Biochemist: A proline in a loop, with a glycine on either side, marks this site on a DJ-1/PfpI domain-containing protein. The binder is a 64-residue miniprotein.

The target sequence is: MENKKVAVFLVNGFEEIEAVTPIDLLQRAGINVDTVSITKDNLVESARRMKILADKIIDDIDFSEYDMLILPGGPGVGNYFNSQTLLDNVLKFSKDNENKKIAAICAAPTVLSSLGILEGKNAVCFPACENELVKGKAVLGKDRAVTDGNVITSRSAGTALDFAFEIISELLEKKEAEKIADEIVYK

The starting binder is: REDYPSEVDYAKAFEMRILKGMKAYAKEEGSQAPEDEFRFTAEAFKRYGGEPVDVEAIDELLAS

The two are predicted to dock like this:
């Protein structure tokens, strides 16, 4: 039994495809997933007005129990800056290369860039956000998903499946991601 | 982070930089889909953006 555990953070204005895809696919792979609201309210509204009741709120979690922190994108990305607890732990995870991982997609990689995490790392983001990564000295690419060290980045809703497969590959093995891809008829 | 006077000012500057980048990208591409994404995102920032949201600045960007 694989005991990997991840936290998927939700902000008001999160992108549905980018959040739900890893939530779904990681659970298919046997990874434990908590959805975590960054406010005191479990109820989170997506960019296109879906309402999700998160499993937990950020004040109630113990970050040390997670192997990976996952930041979906969307127009709500600016709200990540309202949680100093989240920012501090994202930075802490980035510095623990052997035991902890971070994944971010779309506009969310700009949060990592603003914290200096992407300096010198191969990274991708939503095209309109690329200047933010350049400001943070990332080695900017155009791959659908990329891992560099303990950081995974991806581009947009259209690469959300690739993002999830990259996460599964890094937490478990590449063959586990391939198994899930076959199961959902990816190709 | 030291480039901004406070967390509030950083959030404002960040969202406006993203919107300006999206507007420039839409203009460069010259097609409707990037323009639609820029306009959706601008409206979504007014609803869901980090506080405080500079609605007037966003509306000026939409109008220009």
């Amino acid at each position: 039994m694989e005991n990997k555990k991840v936290a998927v953070f939700l902000v008001n204005g999160f992108e549905e495809i980018e959040a739900v895809t890893p939530i779904d696919l990681l659970q298919r792979a046997g990874i434990n997933v908590d959805t975590v609201s960054i406010t005191k309210d479990n109820l989170v509204e997506s960019a296109r007005r879906m309402k999700i009741l998160a499993d937990k709120i950020i004040d109630d979690i113990d970050f040390s129990e997670y192997d990976m922190l996952i930041l979906p994108g969307g127009p709500g990305v600016g709200n990540y800056f309202n949680s100093q607890t989240l920012l501090d732990n994202v930075l802490k995870f980035s510095k623990d290369n052997e035991n902890k991982k971070i994944a971010a997609i779309c506009a969310a990689p700009t949060v990592l860039s603003s914290l200096g995490i992407l300096e010198g790392k191969n990274a991708v983001c939503f095209p309109a956000c690329e200047n933010e990564l350049v400001k943070g000295k990332a080695v900017l690419g155009k791959d659908r998903a990329v891992t560099d060290g303990n950081v995974i980045t991806s581009r947009s809703a259209g690469t959300a499946l690739d993002f999830a497969f990259e996460i599964i590959s890094e937490l478990l093995e590449k063959k586990e991601a391939e198994k899930i891809a076959d199961e959902i008829v990816y190709k | 982070r030291e480039d901004y006077p406070s967390e509030v000012d950083y959030a404002k500057a960040f969202e406006m930089r993203i919107l300006k980048g999206m507007k420039a990208y839409a203009k460069e591409e010259g097609s409707q889909a990037p323009e639609d994404e820029f306009r959706f995102t601008a409206e979504a920032f007014k609803r869901y953006g980090g506080e405080p949201v500079d609605v007037e600045a966003i509306d000026e960007l939409l109008a220009s």

How are its variants judged?

Structural biologist: Each is compared with the reference, the best design so far. All structures and binding changes are computed from modelled interfaces, not measured.

Biochemist: What does Arg17→Val do in the binder's first helix?

Structural biologist: Arg17 lies against target Glu132 and forms a salt bridge with it, close to the like-charged Lys135. Predicted binding is reduced. The variant cannot be placed reliably on the target, so I can only infer that valine is too short to engage Glu132.

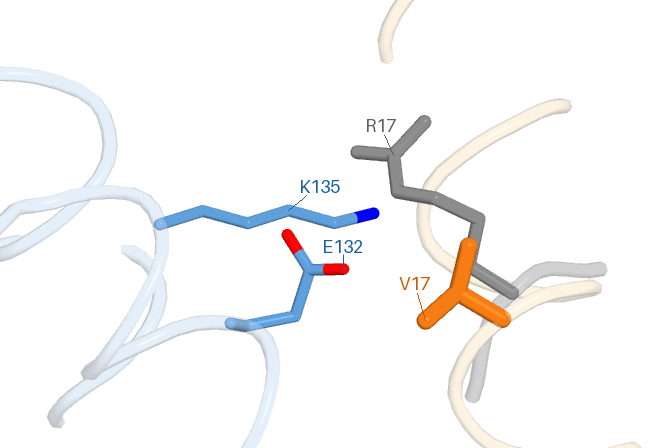
Arg17→Val near target Glu132 and Lys135, with the old side chain gray, the new one orange and target residues blue. The close-ups each come from a single predicted structure, whose polar contacts are dashed; the text goes by what most predictions agree on, which may be fewer bonds.

Biochemist: And Gly50→Leu, in a binder loop?

Structural biologist: Gly50 only grazes target Gly78, Asn79 and Asn82. Predicted binding is essentially unchanged. Leucine rests on Gly78, apparently adding little, and the starting design remains the reference.

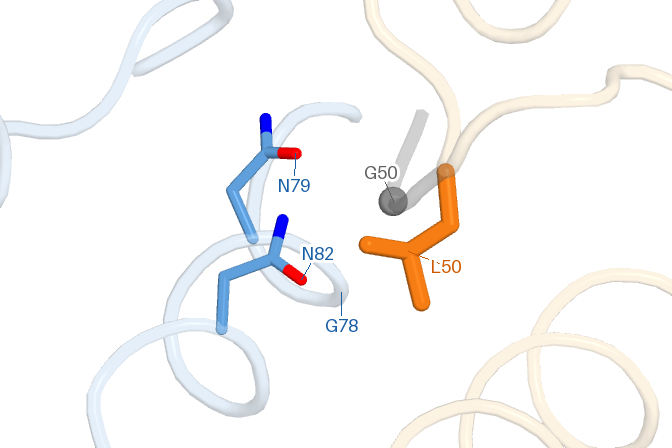
Gly50→Leu beside target Gly78, Asn79 and Asn82.

Biochemist: What about Phe45→Met, in the second helix?

Structural biologist: Phe45 sits on that loop proline, target Pro75. The modelled interaction gets stronger, and this becomes the reference. Methionine keeps the contact, while binder Thr41, Glu15 and Tyr25 now meet target Pro75, Gly78 and Pro127, respectively. A slimmer, flexible side chain may let both helices settle closer.

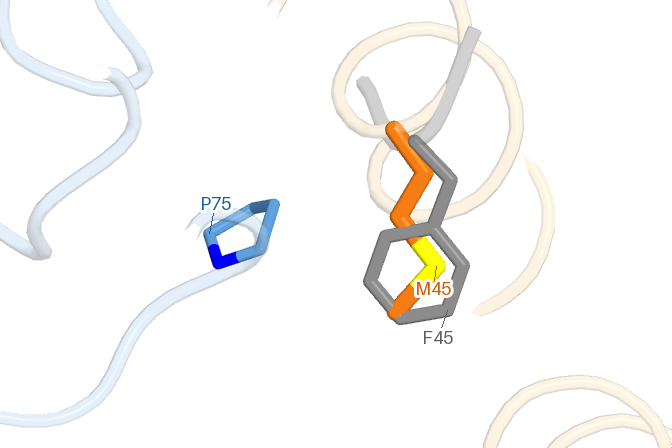
Phe45→Met at target Pro75.

Biochemist: How does Arg1→Met fare?

Structural biologist: Arg1 brushes target Leu87, Ser114 and Leu115. The variant is about level by the score. Methionine finds no lasting contact; elsewhere, binder Tyr10 gains a hydrogen bond to target Glu132, and binder Glu15 leaves Gly78. The terminus seems to contribute little.

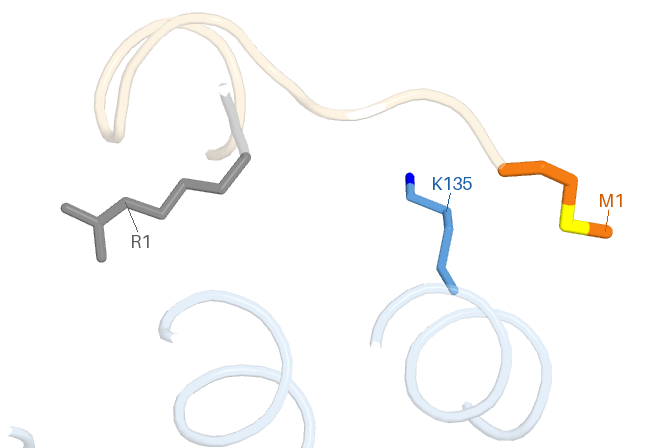
Arg1→Met, with the old binder laid onto the new pose and target Lys135 drawn.

Biochemist: Take Tyr10→Leu + Arg17→Lys.

Structural biologist: Tyr10, in the first helix, contacts target Phe81 and Ser114, and Arg17 pairs with Glu132. There is no clear predicted gain or loss. Leucine keeps only Phe81, and lysine touches Glu132 without the salt bridge. Set beside the valine result, this suggests that a long, positive side chain matters more than the bridge itself, though the paired substitution blurs the comparison.

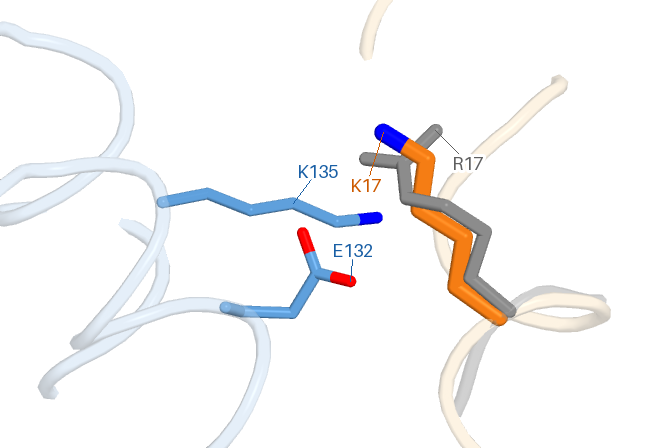
Arg17→Lys near target Glu132 and Lys135.

Biochemist: What comes of Glu7→Leu + Glu15→Asn?

Structural biologist: Both are in the first helix, where Glu7 skims target Phe81, Gln84 and Leu87, and Glu15 rests on Gly78. Predicted binding is improved, and both are carried forward. Leu7 lies against Gln84, while Asn15 hardly reaches Gly78. Binder Tyr25, Phe40 and Tyr48 add contacts with target Ala128, Pro75 and Ser46, respectively, though binder Met22 loses Phe126. Better packing or less negative charge could be responsible, and neither substitution can be credited alone.

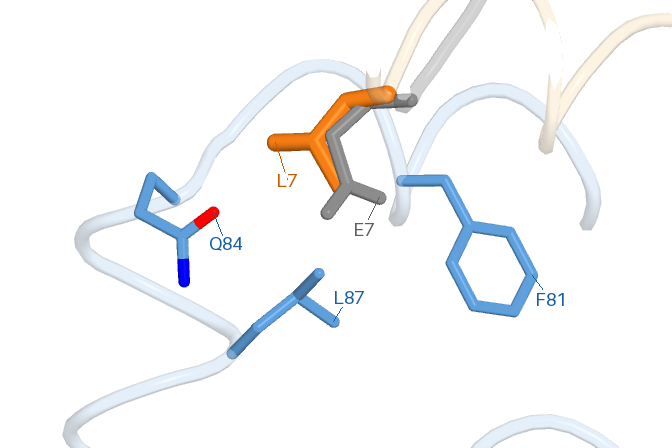
Glu7→Leu beside target Phe81, Gln84 and Leu87.

Biochemist: And Ile18→Ser, further along that helix?

Structural biologist: Ile18 nestles against target Cys129 and Glu132. The modelled interaction gets weaker. Serine makes no persistent contact, probably because it is too small and polar to cover that patch.

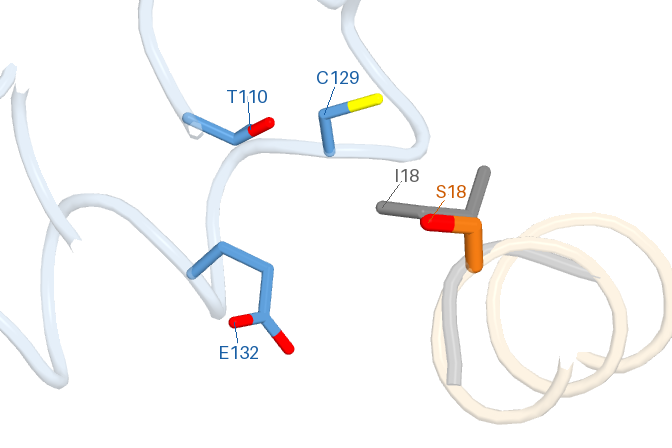
Ile18→Ser near target Thr110, Cys129 and Glu132.

Biochemist: What happens with Arg1→Met + Tyr48→Asn?

Structural biologist: Arg1 lightly touches target Gln84, Leu87 and Leu115. Tyr48, in the second helix, covers target Asn12, Gly13, Glu45, Ser46 and Ala47. It hydrogen-bonds to Glu45 and the Ser46 backbone, and its own backbone bonds to Asn79. Predicted binding stays about the same. Asn48 retains Asn12, Gly13 and the bonds to Glu45 and Asn79, while Met1 reaches target Phe81 and Leu87. The retained bonds may suffice, or new contacts may offset lost ones.

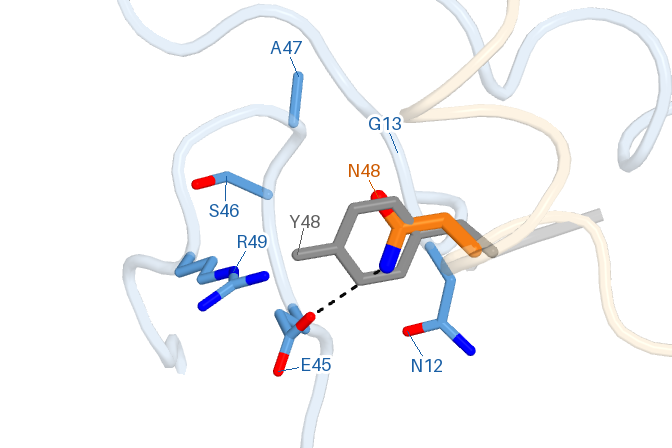
Tyr48→Asn among target Asn12, Gly13, Glu45, Ser46, Ala47 and Arg49.

Biochemist: How about Pro52→Asn, in the loop after the second helix?

Structural biologist: Pro52 makes only glancing contact with target Asn82. The predicted gain is large, giving a new reference. Asn52 hydrogen-bonds to target Asn79 and Asn82. Its amide can both donate and accept hydrogen bonds, which proline's ring cannot, and that likely suits these polar neighbours.

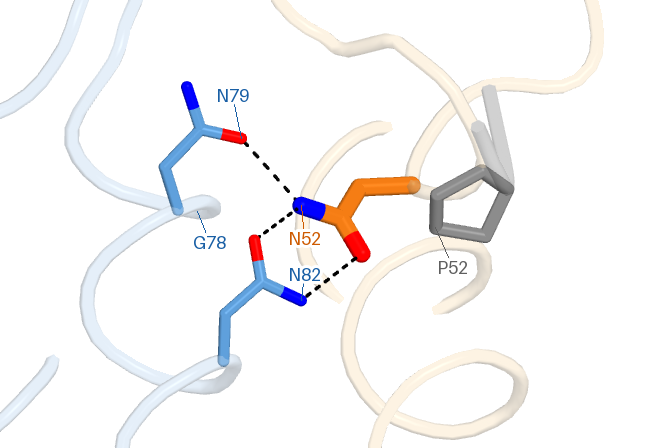
Pro52→Asn beside target Gly78, Asn79 and Asn82.

Biochemist: What does Met45→Trp do?

Structural biologist: Met45 rests on target Pro75. This variant is far inferior by the score. Tryptophan lies against target Gly76, Gly78 and Asn79 instead. Its rigid bulk probably fits poorly over the proline, consistent with methionine also outranking phenylalanine.

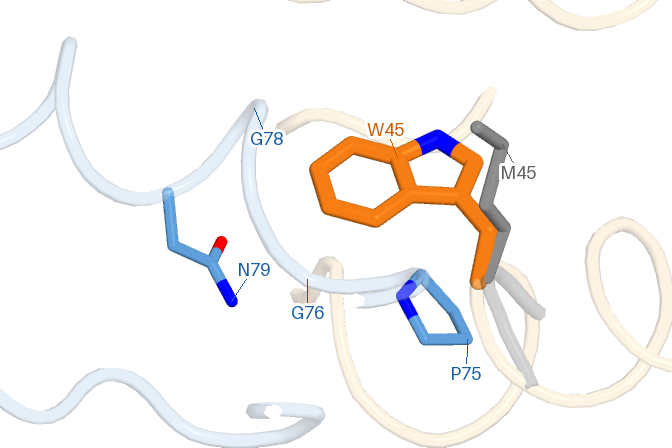
Met45→Trp near target Pro75, Gly76, Gly78 and Asn79.

Biochemist: And Met22→Tyr, in the first helix?

Structural biologist: Met22 touches target Ala128. The modelled interaction holds roughly steady. Tyrosine spreads across Phe126, Ala128 and Cys129, and binder Ile18 gains contacts, but binder Ala11 loses target Phe81. These shifts may cancel out, and methionine stays.

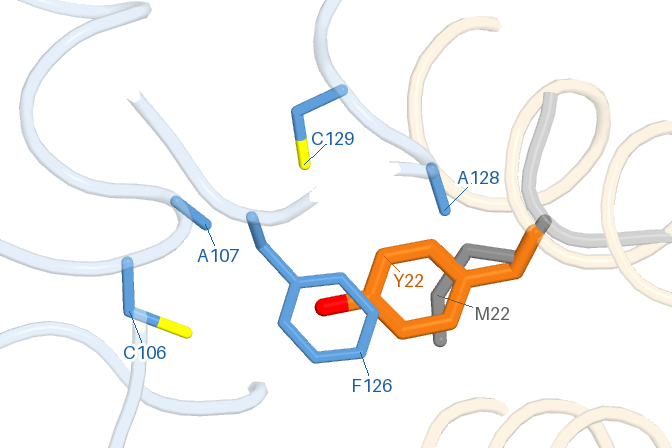
Met22→Tyr with target residues including Phe126, Ala128 and Cys129.

Biochemist: What about Leu7→Gln + Thr41→Leu?

Structural biologist: Leu7 contacts target Gln84, and Thr41, in the second helix, contacts Pro75. The pair brings a predicted loss. Gln7 hydrogen-bonds to Gln84 and Leu41 still meets Pro75, but binder Met45 loses that proline and Ala11 loses target Phe81, despite added contacts at binder Ile18 and Met22. Leucine might crowd Met45, although either substitution could be responsible.

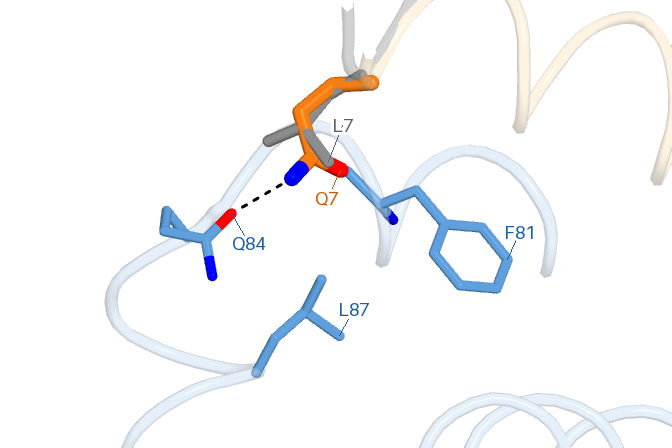
Leu7→Gln beside target Phe81, Gln84 and Leu87.

Biochemist: How does Tyr48→Phe compare?

Structural biologist: Tyr48 covers the target patch around Asn12 and Ala47, with its hydroxyl bonding to Glu45 and the Ser46 backbone. Predicted binding is effectively unchanged. Phenylalanine keeps the packing and the backbone bond to Asn79. Binder Arg47 gains a salt bridge to Glu45, perhaps compensating for the missing hydroxyl, while Met45 slips off target Pro75.

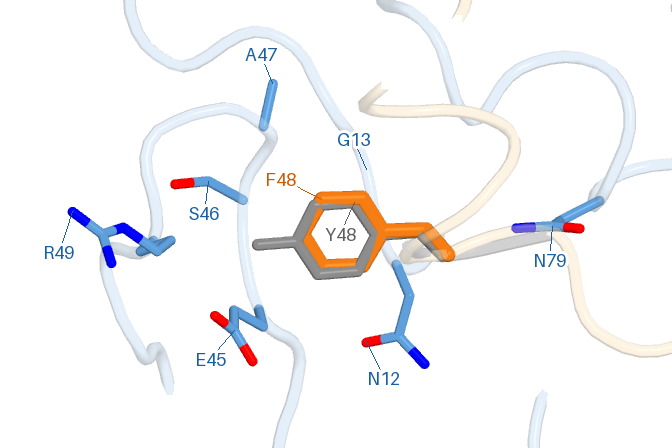
Tyr48→Phe with target residues including Asn12, Glu45, Ser46 and Asn79.

Biochemist: And Tyr48→Gln?

Structural biologist: The tyrosine starts with those same ring contacts and hydrogen bonds. By the score, the two designs are comparable. Glutamine preserves the bonds but packs only against target Asn12 and Gly13. This position seems to accept either a ring or an amide, with the backbone bond to Asn79 common to all its variants.

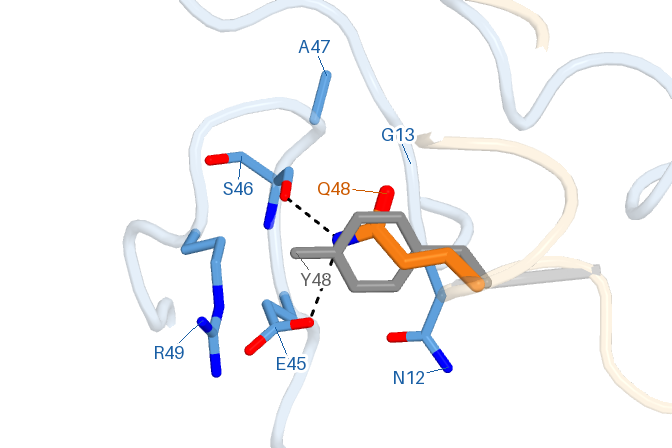
Tyr48→Gln with target residues including Asn12, Gly13, Glu45 and Ser46.

Biochemist: What does Glu51→Asp change?

Structural biologist: Glu51 is a loop residue with no stable hold on the target. Predicted binding is much the same. Aspartate has no lasting contact either, which probably explains the indifference.

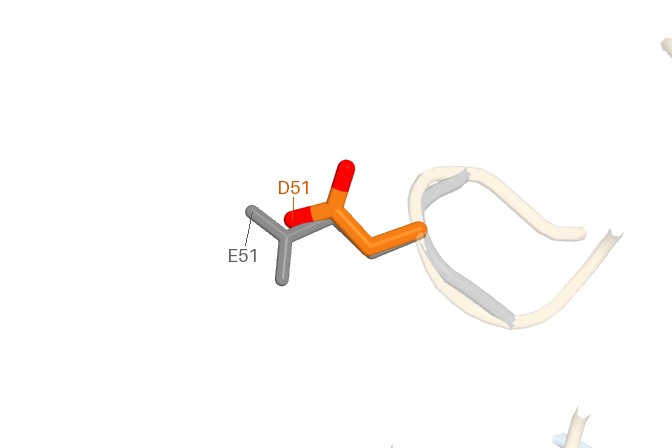
Glu51→Asp, with no target residue close enough to draw.

Biochemist: Which design ranks highest overall?

Structural biologist: The one carrying Glu7→Leu + Glu15→Asn + Phe45→Met + Pro52→Asn. Its predicted binding is greatly improved over the start, and its interface is modelled with confidence.

Its sequence is: REDYPSLVDYAKAFNMRILKGMKAYAKEEGSQAPEDEFRFTAEAMKRYGGENVDVEAIDELLAS

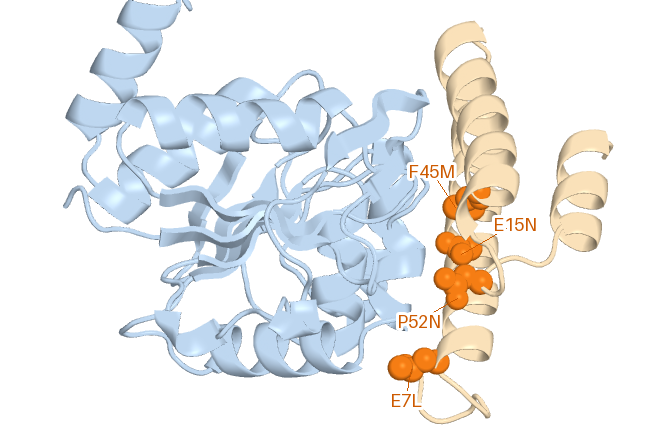
The final complex, with the target pale blue, the binder pale orange and side chains that differ from the start as orange spheres.

Biochemist: So what does this target want from a binder?

Structural biologist: The predictions favor two packed helices and a polar loop contact. On the first helix, they prefer a long, positive side chain at 17 beside target Glu132 and a hydrophobic one at 18 against Cys129. Leu7 and Asn15 are favored as a pair. Binder Phe14 covers target Val77, Gly78, Phe81 and Thr110, though no variant tests it.

On the second helix, binder Phe40, Thr41, Ala44 and Met45 surround target Pro75, with flexible methionine the best residue tried at 45. Position 48 tolerates aromatic or amide side chains, and the loop benefits from an amide at 52 that bonds to target Asn79 and Asn82.

The predictions argue against short side chains at binder 17 and 18, bulky aromatics at 45, and Gln7 combined with Leu41. Simply adding contact at 22 or 50 brings no predicted gain.